# A nanobody against a bacterial plasmid stabilization protein

The surface this nanobody covers on its target, a bacterial plasmid stabilization protein, is formed by two helices and the short loop between them. It offers a patch of nonpolar side chains bordered by acidic and polar ones. All structures and binding outcomes here are computational predictions, and none has been measured in the laboratory.

Target sequence: MTHVRFAPEVPDELAEAVLWYEARRQGLGSEFLDEVQATLPLIGRHPRSFPRLQDVDATLEIRRALLARFPYALVFLVREDEARVLAVAHAKRRPGYWLSRVRR

Starting nanobody sequence: QVQLVESGGGMVQPGGSLRLSCAASGFTSSSNISAWVRRAPGKGPEWVSTILSSGDRTYYADSVKGRFTISRDNAKNTLYLQMNSLKPEDTALYYCARGSILAIFNRLYRGAYWGQGTQVTVSS

The two are predicted to dock like this:
Amino acid sequence: MTHVRFAPEVPDELAEAVLWYEARRQGLGSEFLDEVQATLPLIGRHPRSFPRLQDVDATLEIRRALLARFPYALVFLVREDEARVLAVAHAKRRPGYWLSRVRR
Amino acid sequence: QVQLVESGGGMVQPGGSLRLSCAASGFTSSSNISAWVRRAPGKGPEWVSTILSSGDRTYYADSVKGRFTISRDNAKNTLYLQMNSLKPEDTALYYCARGSILAIFNRLYRGAYWGQGTQVTVSS
Repeated sequence: MTHVRFAPEVPDELAEAVLWYEARRQGLGSEFLDEVQATLPLIGRHPRSFPRLQDVDATLEIRRALLARFPYALVFLVREDEARVLAVAHAKRRPGYWLSRVRR
Repeated sequence: QVQLVESGGGMVQPGGSLRLSCAASGFTSSSNISAWVRRAPGKGPEWVSTILSSGDRTYYADSVKGRFTISRDNAKNTLYLQMNSLKPEDTALYYCARGSILAIFNRLYRGAYWGQGTQVTVSS
């Protein structure tokens, strides 16, 4: 069982996404959060079932879990006993903007 | 021992202004976010505004954007909502909340701290 943890920036980044959707329609932010919460256990149980990112340092095992209903991905670093969520990333954000979070 | 106390509500005519306050006690200084949520008669809770733990990021429901301003004073441990250009549709019981985004947006509404609310009534 791989432990799932958030990089320090992720709680605020998650909050920003939730609030953006809630501002558009009451309840939509809660739906977004529900999908994130459903995805996290899958990352912990089967981290390597998610596609690996190719455009990063080959020594880093970074994978991406796409949300089904929202244009967001959970980007995470896989270690032996840990999956660290580096970002709650909108599809239009610059690829790799979260790379500085690897060392935290 | 944790307490949130709202104040500043009242009756005001359309176009008027009010400033709500939420005094917090018993909290550590590391709370993630603070929010205003309102409940109109016969309706469920509606998120109004949030200020993130950093204090420099603020968010608003589209229905209040440009009219309401959330702020806080960390020295006084107090959250504010400045409400301008008030409309009858803004009539509601206004609550402050403090906690993580999960705690505030959990569909069971558990894990966040809530005040008892302050009434805002906008009518002629």

Residues are numbered sequentially along each chain, not by an antibody convention. Of the nanobody's three variable loops, CDR2 initially meets target D12, E16 and L19 on the first helix, while CDR3 reaches across both helices. Framework residues P45, E46 and W47 cover the end of the first helix and target Q26 in the loop. Each round alters the incumbent, meaning the best design so far, and is judged against it.

Round 1. The change is F to V at position 105, in CDR3. The phenylalanine rests against target V18, L19 and E22, and its backbone hydrogen-bonds to target S30. The result is a large predicted loss, and the starting design remains the incumbent. The variant cannot be placed reliably on the target, so its contacts are unknown. A short, branched valine probably cannot cover the helix surface that the ring spans.

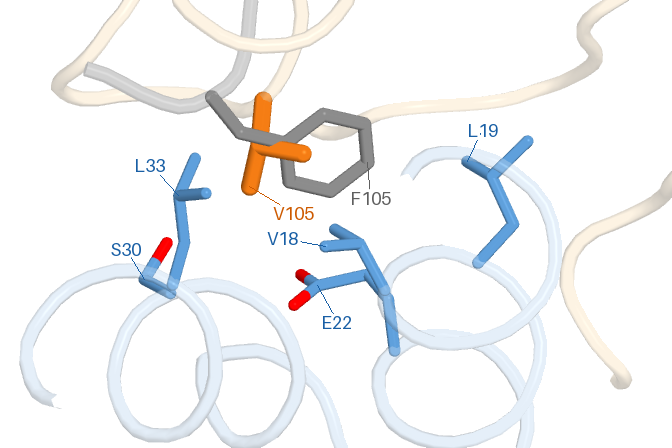
F to V at position 105 beside target V18, L19, E22, S30 and L33, with the old side chain gray, the new one orange and target residues blue. Each close-up shows one of several predicted models, with close polar atoms joined by dashes; the text follows the consensus of the predictions, so the two can differ.

Round 2. Two CDR3 changes come together: I to T at position 101 and L to Y at position 102. The isoleucine touches target L14, A15, V18 and L19, and the leucine touches target L33 and Q37. Predicted binding is about level, so neither is kept. Threonine retains only target A15 and V18, while tyrosine keeps the leucine's partners. Binder R107 gains a salt bridge to target D34, and the backbone hydrogen bond to target Q26 passes from binder P45 to W47. These effects may offset one another, but the two changes cannot be judged separately.

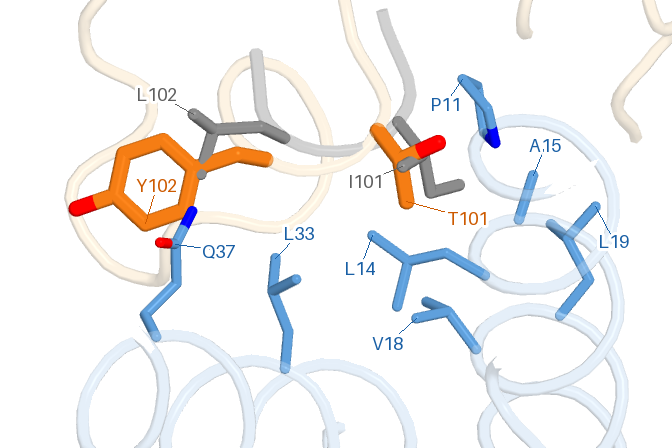
I to T at position 101 and L to Y at position 102, with target L14, A15, V18, L19, L33 and Q37.

Round 3. I to K at position 101 replaces the side chain lying on target L14, A15, V18 and L19. This brings a predicted loss, and isoleucine stays. The lysine reaches instead to target P11 and forms a salt bridge with target D12, while binder L102 leaves target Q37 and picks up A15 and V18. An exposed charge pair competes with water, and here it seems a poor trade for the isoleucine's nonpolar packing.

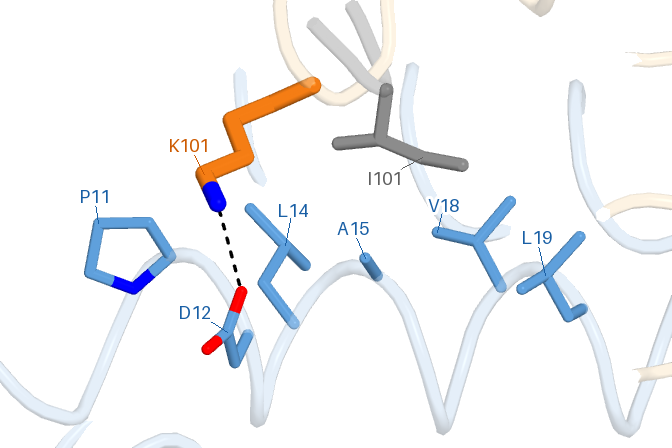
I to K at position 101, among target P11, D12, L14, A15, V18 and L19.

Round 4. In CDR2, T to F at position 50 alters a residue that sits against target L19. A predicted loss follows, so threonine is retained. The ring still meets target L19, but binder W47 loses target L19 and A23, and binder F105 leaves target L19 while gaining S30 and L33. The likely reason is crowding: the larger side chain keeps its own contact at its neighbors' expense.

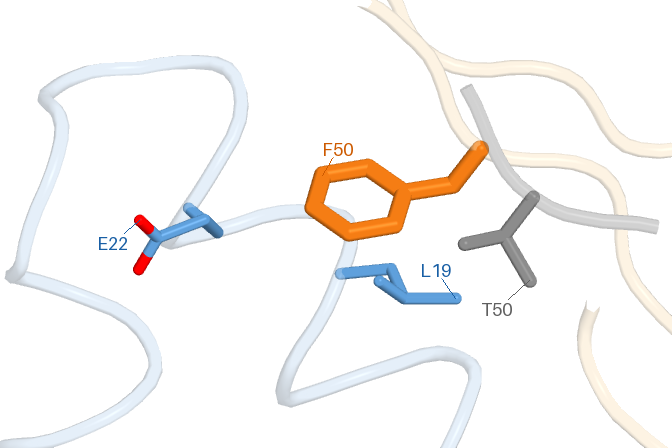
T to F at position 50, next to target L19 and E22.

Round 5. The change is L to T at position 102, where the leucine leans on target L33 and Q37 in the second helix. It yields a predicted gain and gives a new incumbent. Threonine only grazes target L14, L33 and Q37, and binder L52 loses contact with target E16. The contacts do not explain the improvement, though a small polar residue may sit more easily at this edge of the interface.

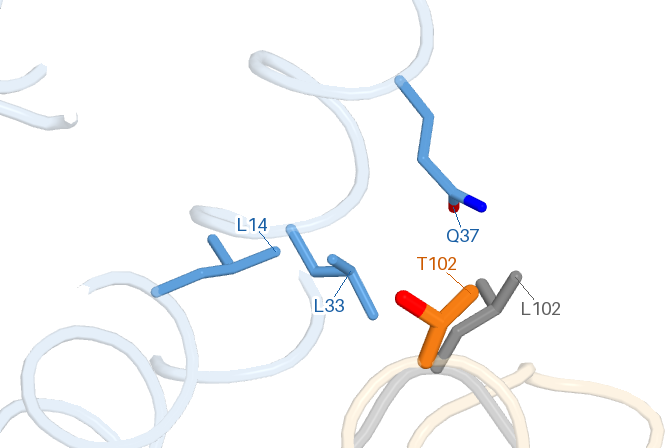
L to T at position 102, near target L14, L33 and Q37.

Round 6. F to Y at position 105 adds a hydroxyl to the ring that covers target V18, L19 and E22. The predicted loss is large, and phenylalanine stays. Tyrosine keeps those partners and the backbone hydrogen bond to target S30. Binder T102 now meets target L33, and a backbone hydrogen bond between binder D62 and target A23 disappears. These modest differences hardly account for the result; perhaps the hydroxyl is shielded from water without finding a partner.

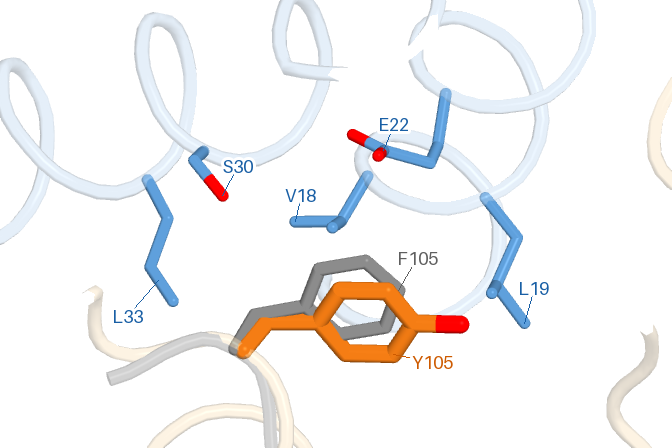
F to Y at position 105, with target V18, L19, E22, S30 and L33.

Round 7. R to H at position 57 replaces a CDR2 arginine that forms a salt bridge with target E16. The prediction is essentially unchanged, and the incumbent stands. Histidine, shorter and usually uncharged, scarcely reaches the glutamate. This suggests that the salt bridge contributes little overall.

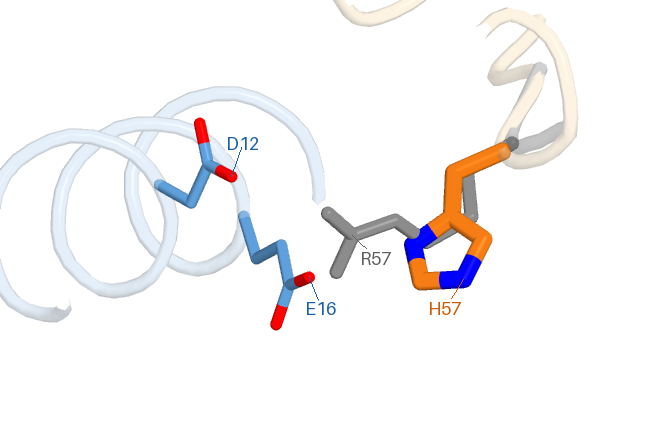
R to H at position 57, beside target D12 and E16.

Round 8. Also in CDR2, the change is Y to V at position 59. In this incumbent the tyrosine lies against target L19. The round ends in a predicted loss, so tyrosine remains. Valine still touches target L19, while binder L52 regains target E16 and binder S53 hydrogen-bonds to target D12. The contacts give no clear cause, although a small, purely nonpolar side chain may cover this part of the helix less well.

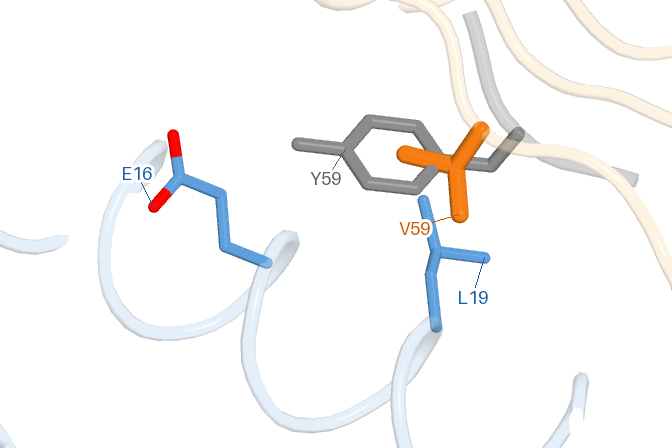
Y to V at position 59, facing target E16 and L19.

Round 9. A to D at position 112 puts a negative charge at a CDR3 site with no consistent target contact. The outcome is a predicted gain, and the change is carried forward. Aspartate has no stable contact with the target either. Binder F105 now nestles against target G29 and S30 in place of its backbone hydrogen bond to S30, and the backbone bond between binder D62 and target A23 is lost. The benefit is presumably indirect, perhaps arising from how CDR3 settles.

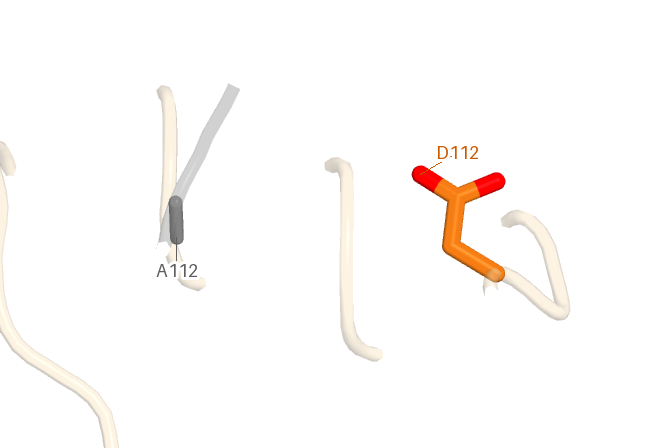
A to D at position 112, with the old binder laid onto the new pose and no target residue close enough to draw.

Round 10. F to S at position 105 replaces a ring that now contacts target V18, L19, E22, G29 and S30. A large predicted loss leaves the incumbent in place. Serine merely brushes target S30 and L33, and binder W47 gains a backbone hydrogen bond to target Q26. Such a small polar side chain probably leaves the nonpolar surface between the helices poorly covered.

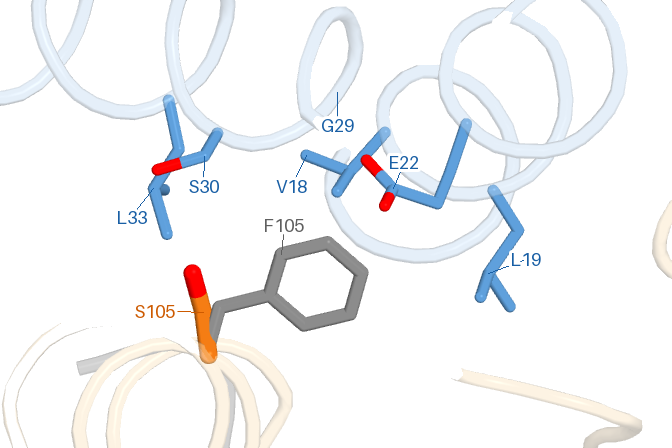
F to S at position 105, among target V18, L19, E22, G29, S30 and L33.

Round 11. This round pairs I to L at position 33, in the binder's CDR1, with S to H at position 53, in CDR2. The isoleucine has no lasting target contact, and the serine just reaches target D12. Together they give a predicted gain, and both enter the incumbent. The leucine lightly touches target A15, the histidine makes no stable contact, and binder N32 gains a hydrogen bond to the backbone of target P11. Better placement of that asparagine may be the reason, but neither change can be credited alone.

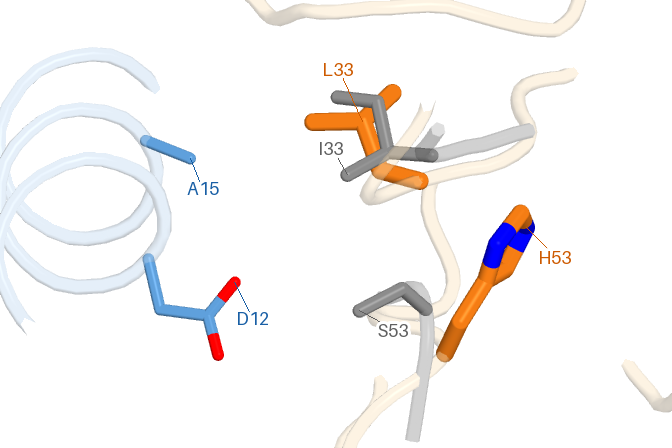
I to L at binder position 33 and S to H at position 53, with target D12 and A15.

Round 12. The binder takes L to Y at position 33 and T to Y at position 50. The leucine grazes target A15, and the threonine rests on target L19. The pair produces a large predicted loss and is dropped. Each tyrosine keeps its predecessor's contact, but the nanobody shifts on the target. Hydrogen bonds from binder N32 to target P11 and from binder Y59 to target E16 vanish, as does the contact of binder E46 with target Q26. Crowding at position 50 would agree with round 4, though either change could contribute.

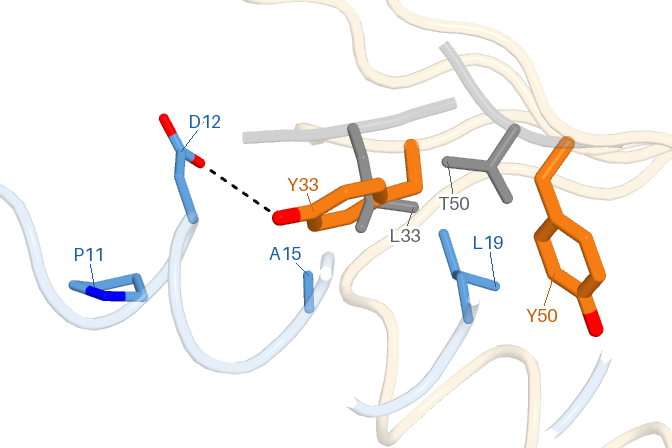
T to Y at position 50 and L to Y at binder position 33, with target P11, D12, A15 and L19.

Round 13. The change is N to S at position 32, in CDR1. The asparagine lies against target P11 and hydrogen-bonds both to that residue's backbone and to target D12. There is a predicted loss, and asparagine is kept. Serine holds none of these contacts steadily. It can also donate a hydrogen bond, but it probably lacks the reach of the amide.

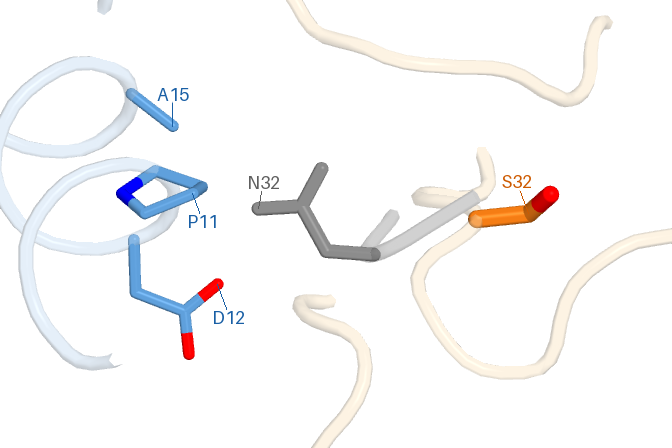
N to S at position 32, near target P11, D12 and A15.

Round 14. S to F at position 29 alters a CDR1 residue that has no regular contact with the target. The variant shows a large predicted loss and is set aside. No dependable bound arrangement emerges, so contacts cannot supply a reason. One possibility is that the bulky ring reshapes the loop carrying binder N32.

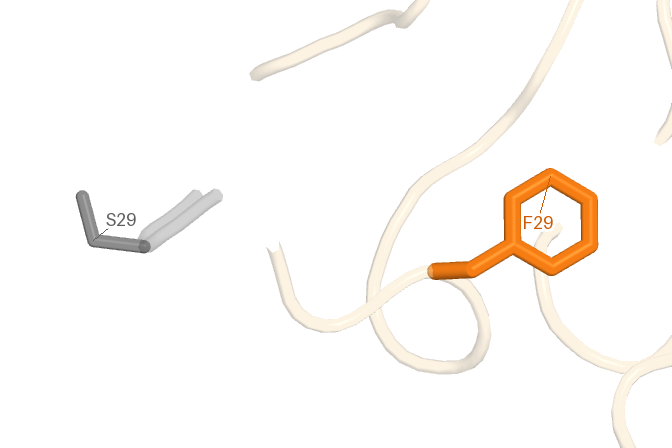
S to F at position 29, with the variant laid onto the earlier design's pose and no target residue close enough to draw.

Round 15. In CDR2, S to K at position 54 replaces a serine that skims target D12. Neither a gain nor a loss is predicted, and serine stays. Lysine likewise makes only glancing contact with the aspartate. Placing opposite charges near each other evidently does not ensure a salt bridge, perhaps because both remain well hydrated.

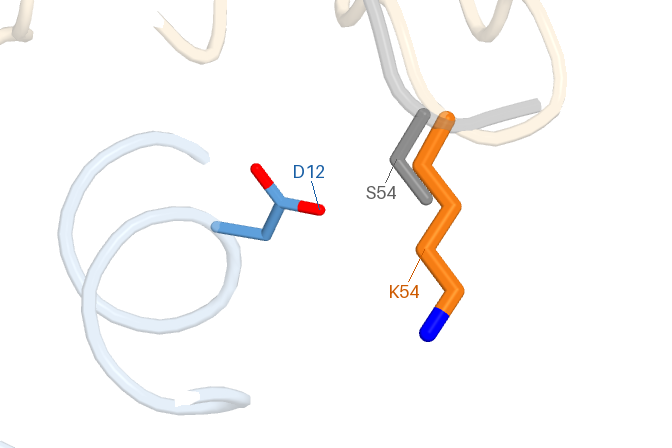
S to K at position 54, beside target D12.

Round 16. The change is Y to I at position 59. In the current incumbent, the tyrosine contacts target E16 and L19 and hydrogen-bonds to the glutamate. Predicted binding holds about steady, and the incumbent is retained. Isoleucine touches both residues without the hydrogen bond, which suggests that the bond is dispensable. Its contact with target E16 may distinguish it from the valine of round 8, although that change was made in a different incumbent.

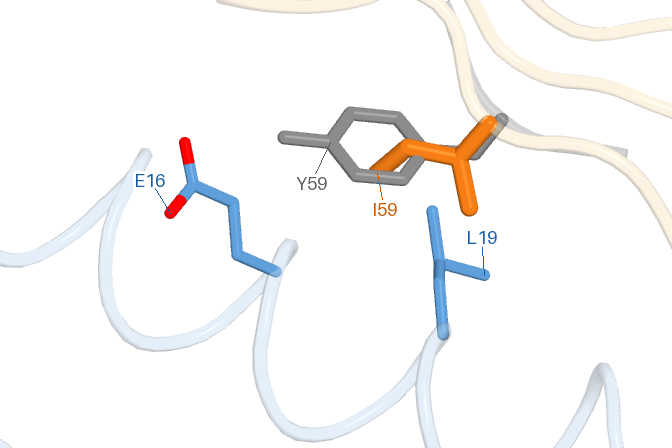
Y to I at position 59, with target E16 and L19.

Round 17. T to I at position 102 replaces a threonine in faint contact with target L14, L33 and Q37. The two designs come out about even in predicted binding, so threonine stays. Isoleucine fits more closely against target L14 and L33. Taken with round 5, this suggests that extra nonpolar contact here earns little.

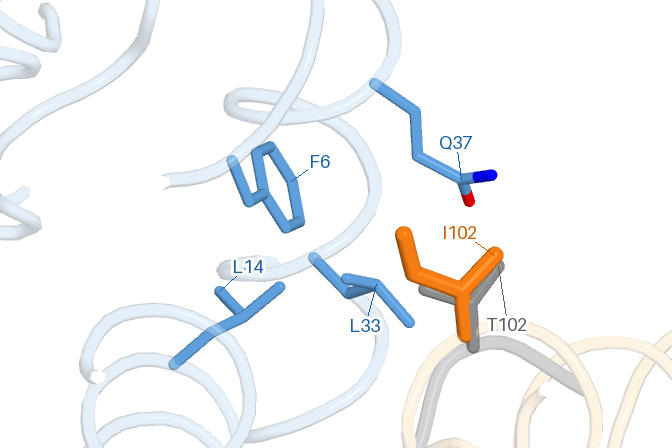
T to I at position 102, among target F6, L14, L33 and Q37.

Round 18. F to T at position 105 exchanges the ring lying across target V18, L19, E22, G29 and S30 for a short, branched side chain. The predicted loss is large, and phenylalanine remains. Threonine only skims target V18, S30 and L33. Binder N32 loses its hydrogen bond to target P11, and the backbone bond to target Q26 moves from binder P45 to W47. Like valine and serine, threonine is probably too small to fill the ring's place.

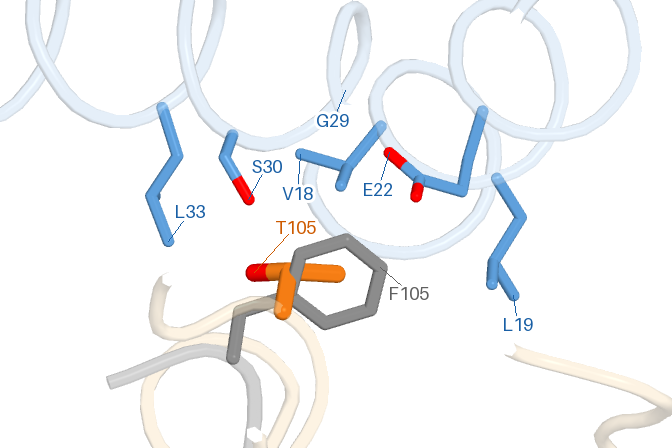
F to T at position 105, with target V18, L19, E22, G29, S30 and L33.

Round 19. Y to N at position 59 replaces the tyrosine that touches target E16 and L19 and hydrogen-bonds to the former. The prediction barely moves, and the incumbent stands. Asparagine preserves the hydrogen bond and the contact with target L19. An aromatic ring therefore seems unnecessary here.

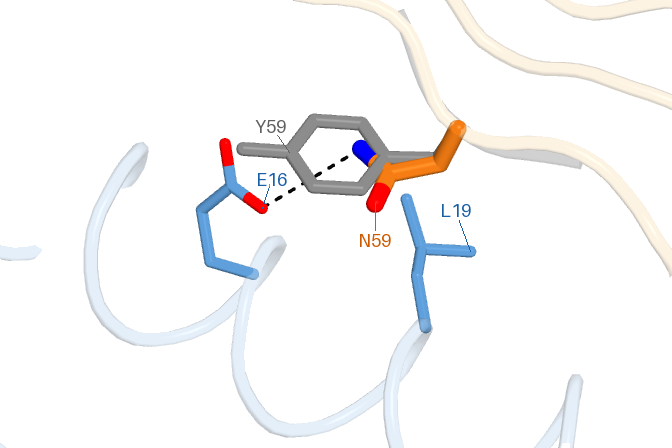
Y to N at position 59, next to target E16 and L19.

The best design overall is the incumbent from round 11, which shows a large predicted gain over the start. It carries I to L at position 33, S to H at position 53, L to T at position 102 and A to D at position 112, and its interface is modelled with confidence.

Final nanobody sequence: QVQLVESGGGMVQPGGSLRLSCAASGFTSSSNLSAWVRRAPGKGPEWVSTILHSGDRTYYADSVKGRFTISRDNAKNTLYLQMNSLKPEDTALYYCARGSITAIFNRLYRGDYWGQGTQVTVSS

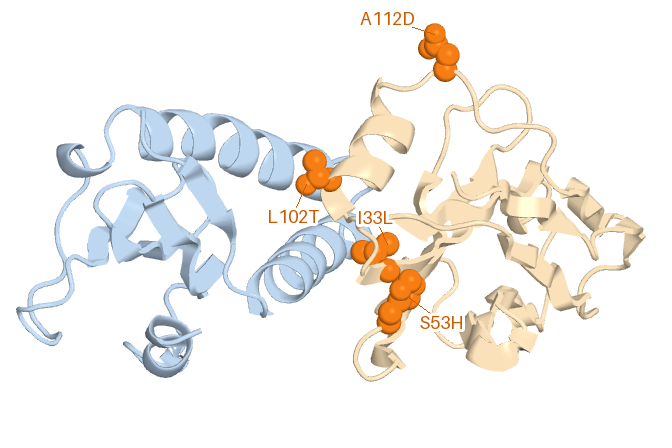
The whole final complex, with the target pale blue, the binder pale orange and the side chains that differ from the start as orange spheres.

The predictions favor a binder that covers the nonpolar patch around target V18 and L19 with closely fitting side chains. Binder position 105 calls for phenylalanine, since tyrosine and all the smaller residues tried bring large predicted losses. Beside it, isoleucine at 101 and a compact threonine at 50 share target L19 with framework W47.

Around this core, the predictions favor asparagine at binder position 32, hydrogen-bonding to target P11 and D12. In the final design, position 59 accepts tyrosine, isoleucine or asparagine, each of which reaches both target E16 and L19. Position 102 does as well with threonine as with isoleucine, and aspartate is preferred to alanine at 112. The final model also has binder Y109 hydrogen-bonding to target E22 and G27, binder R110 paired with target D34, and binder P45 and E46 meeting target Q26, although no round tests those positions.

The changes to avoid, by these predictions, are replacing binder F105, shortening N32 to serine, putting lysine at 101 or valine at 59, and introducing bulky rings at 50 or 29. Positive charge facing target D12 and E16 offers little predicted benefit, and it appears no substitute for a well-fitted nonpolar core.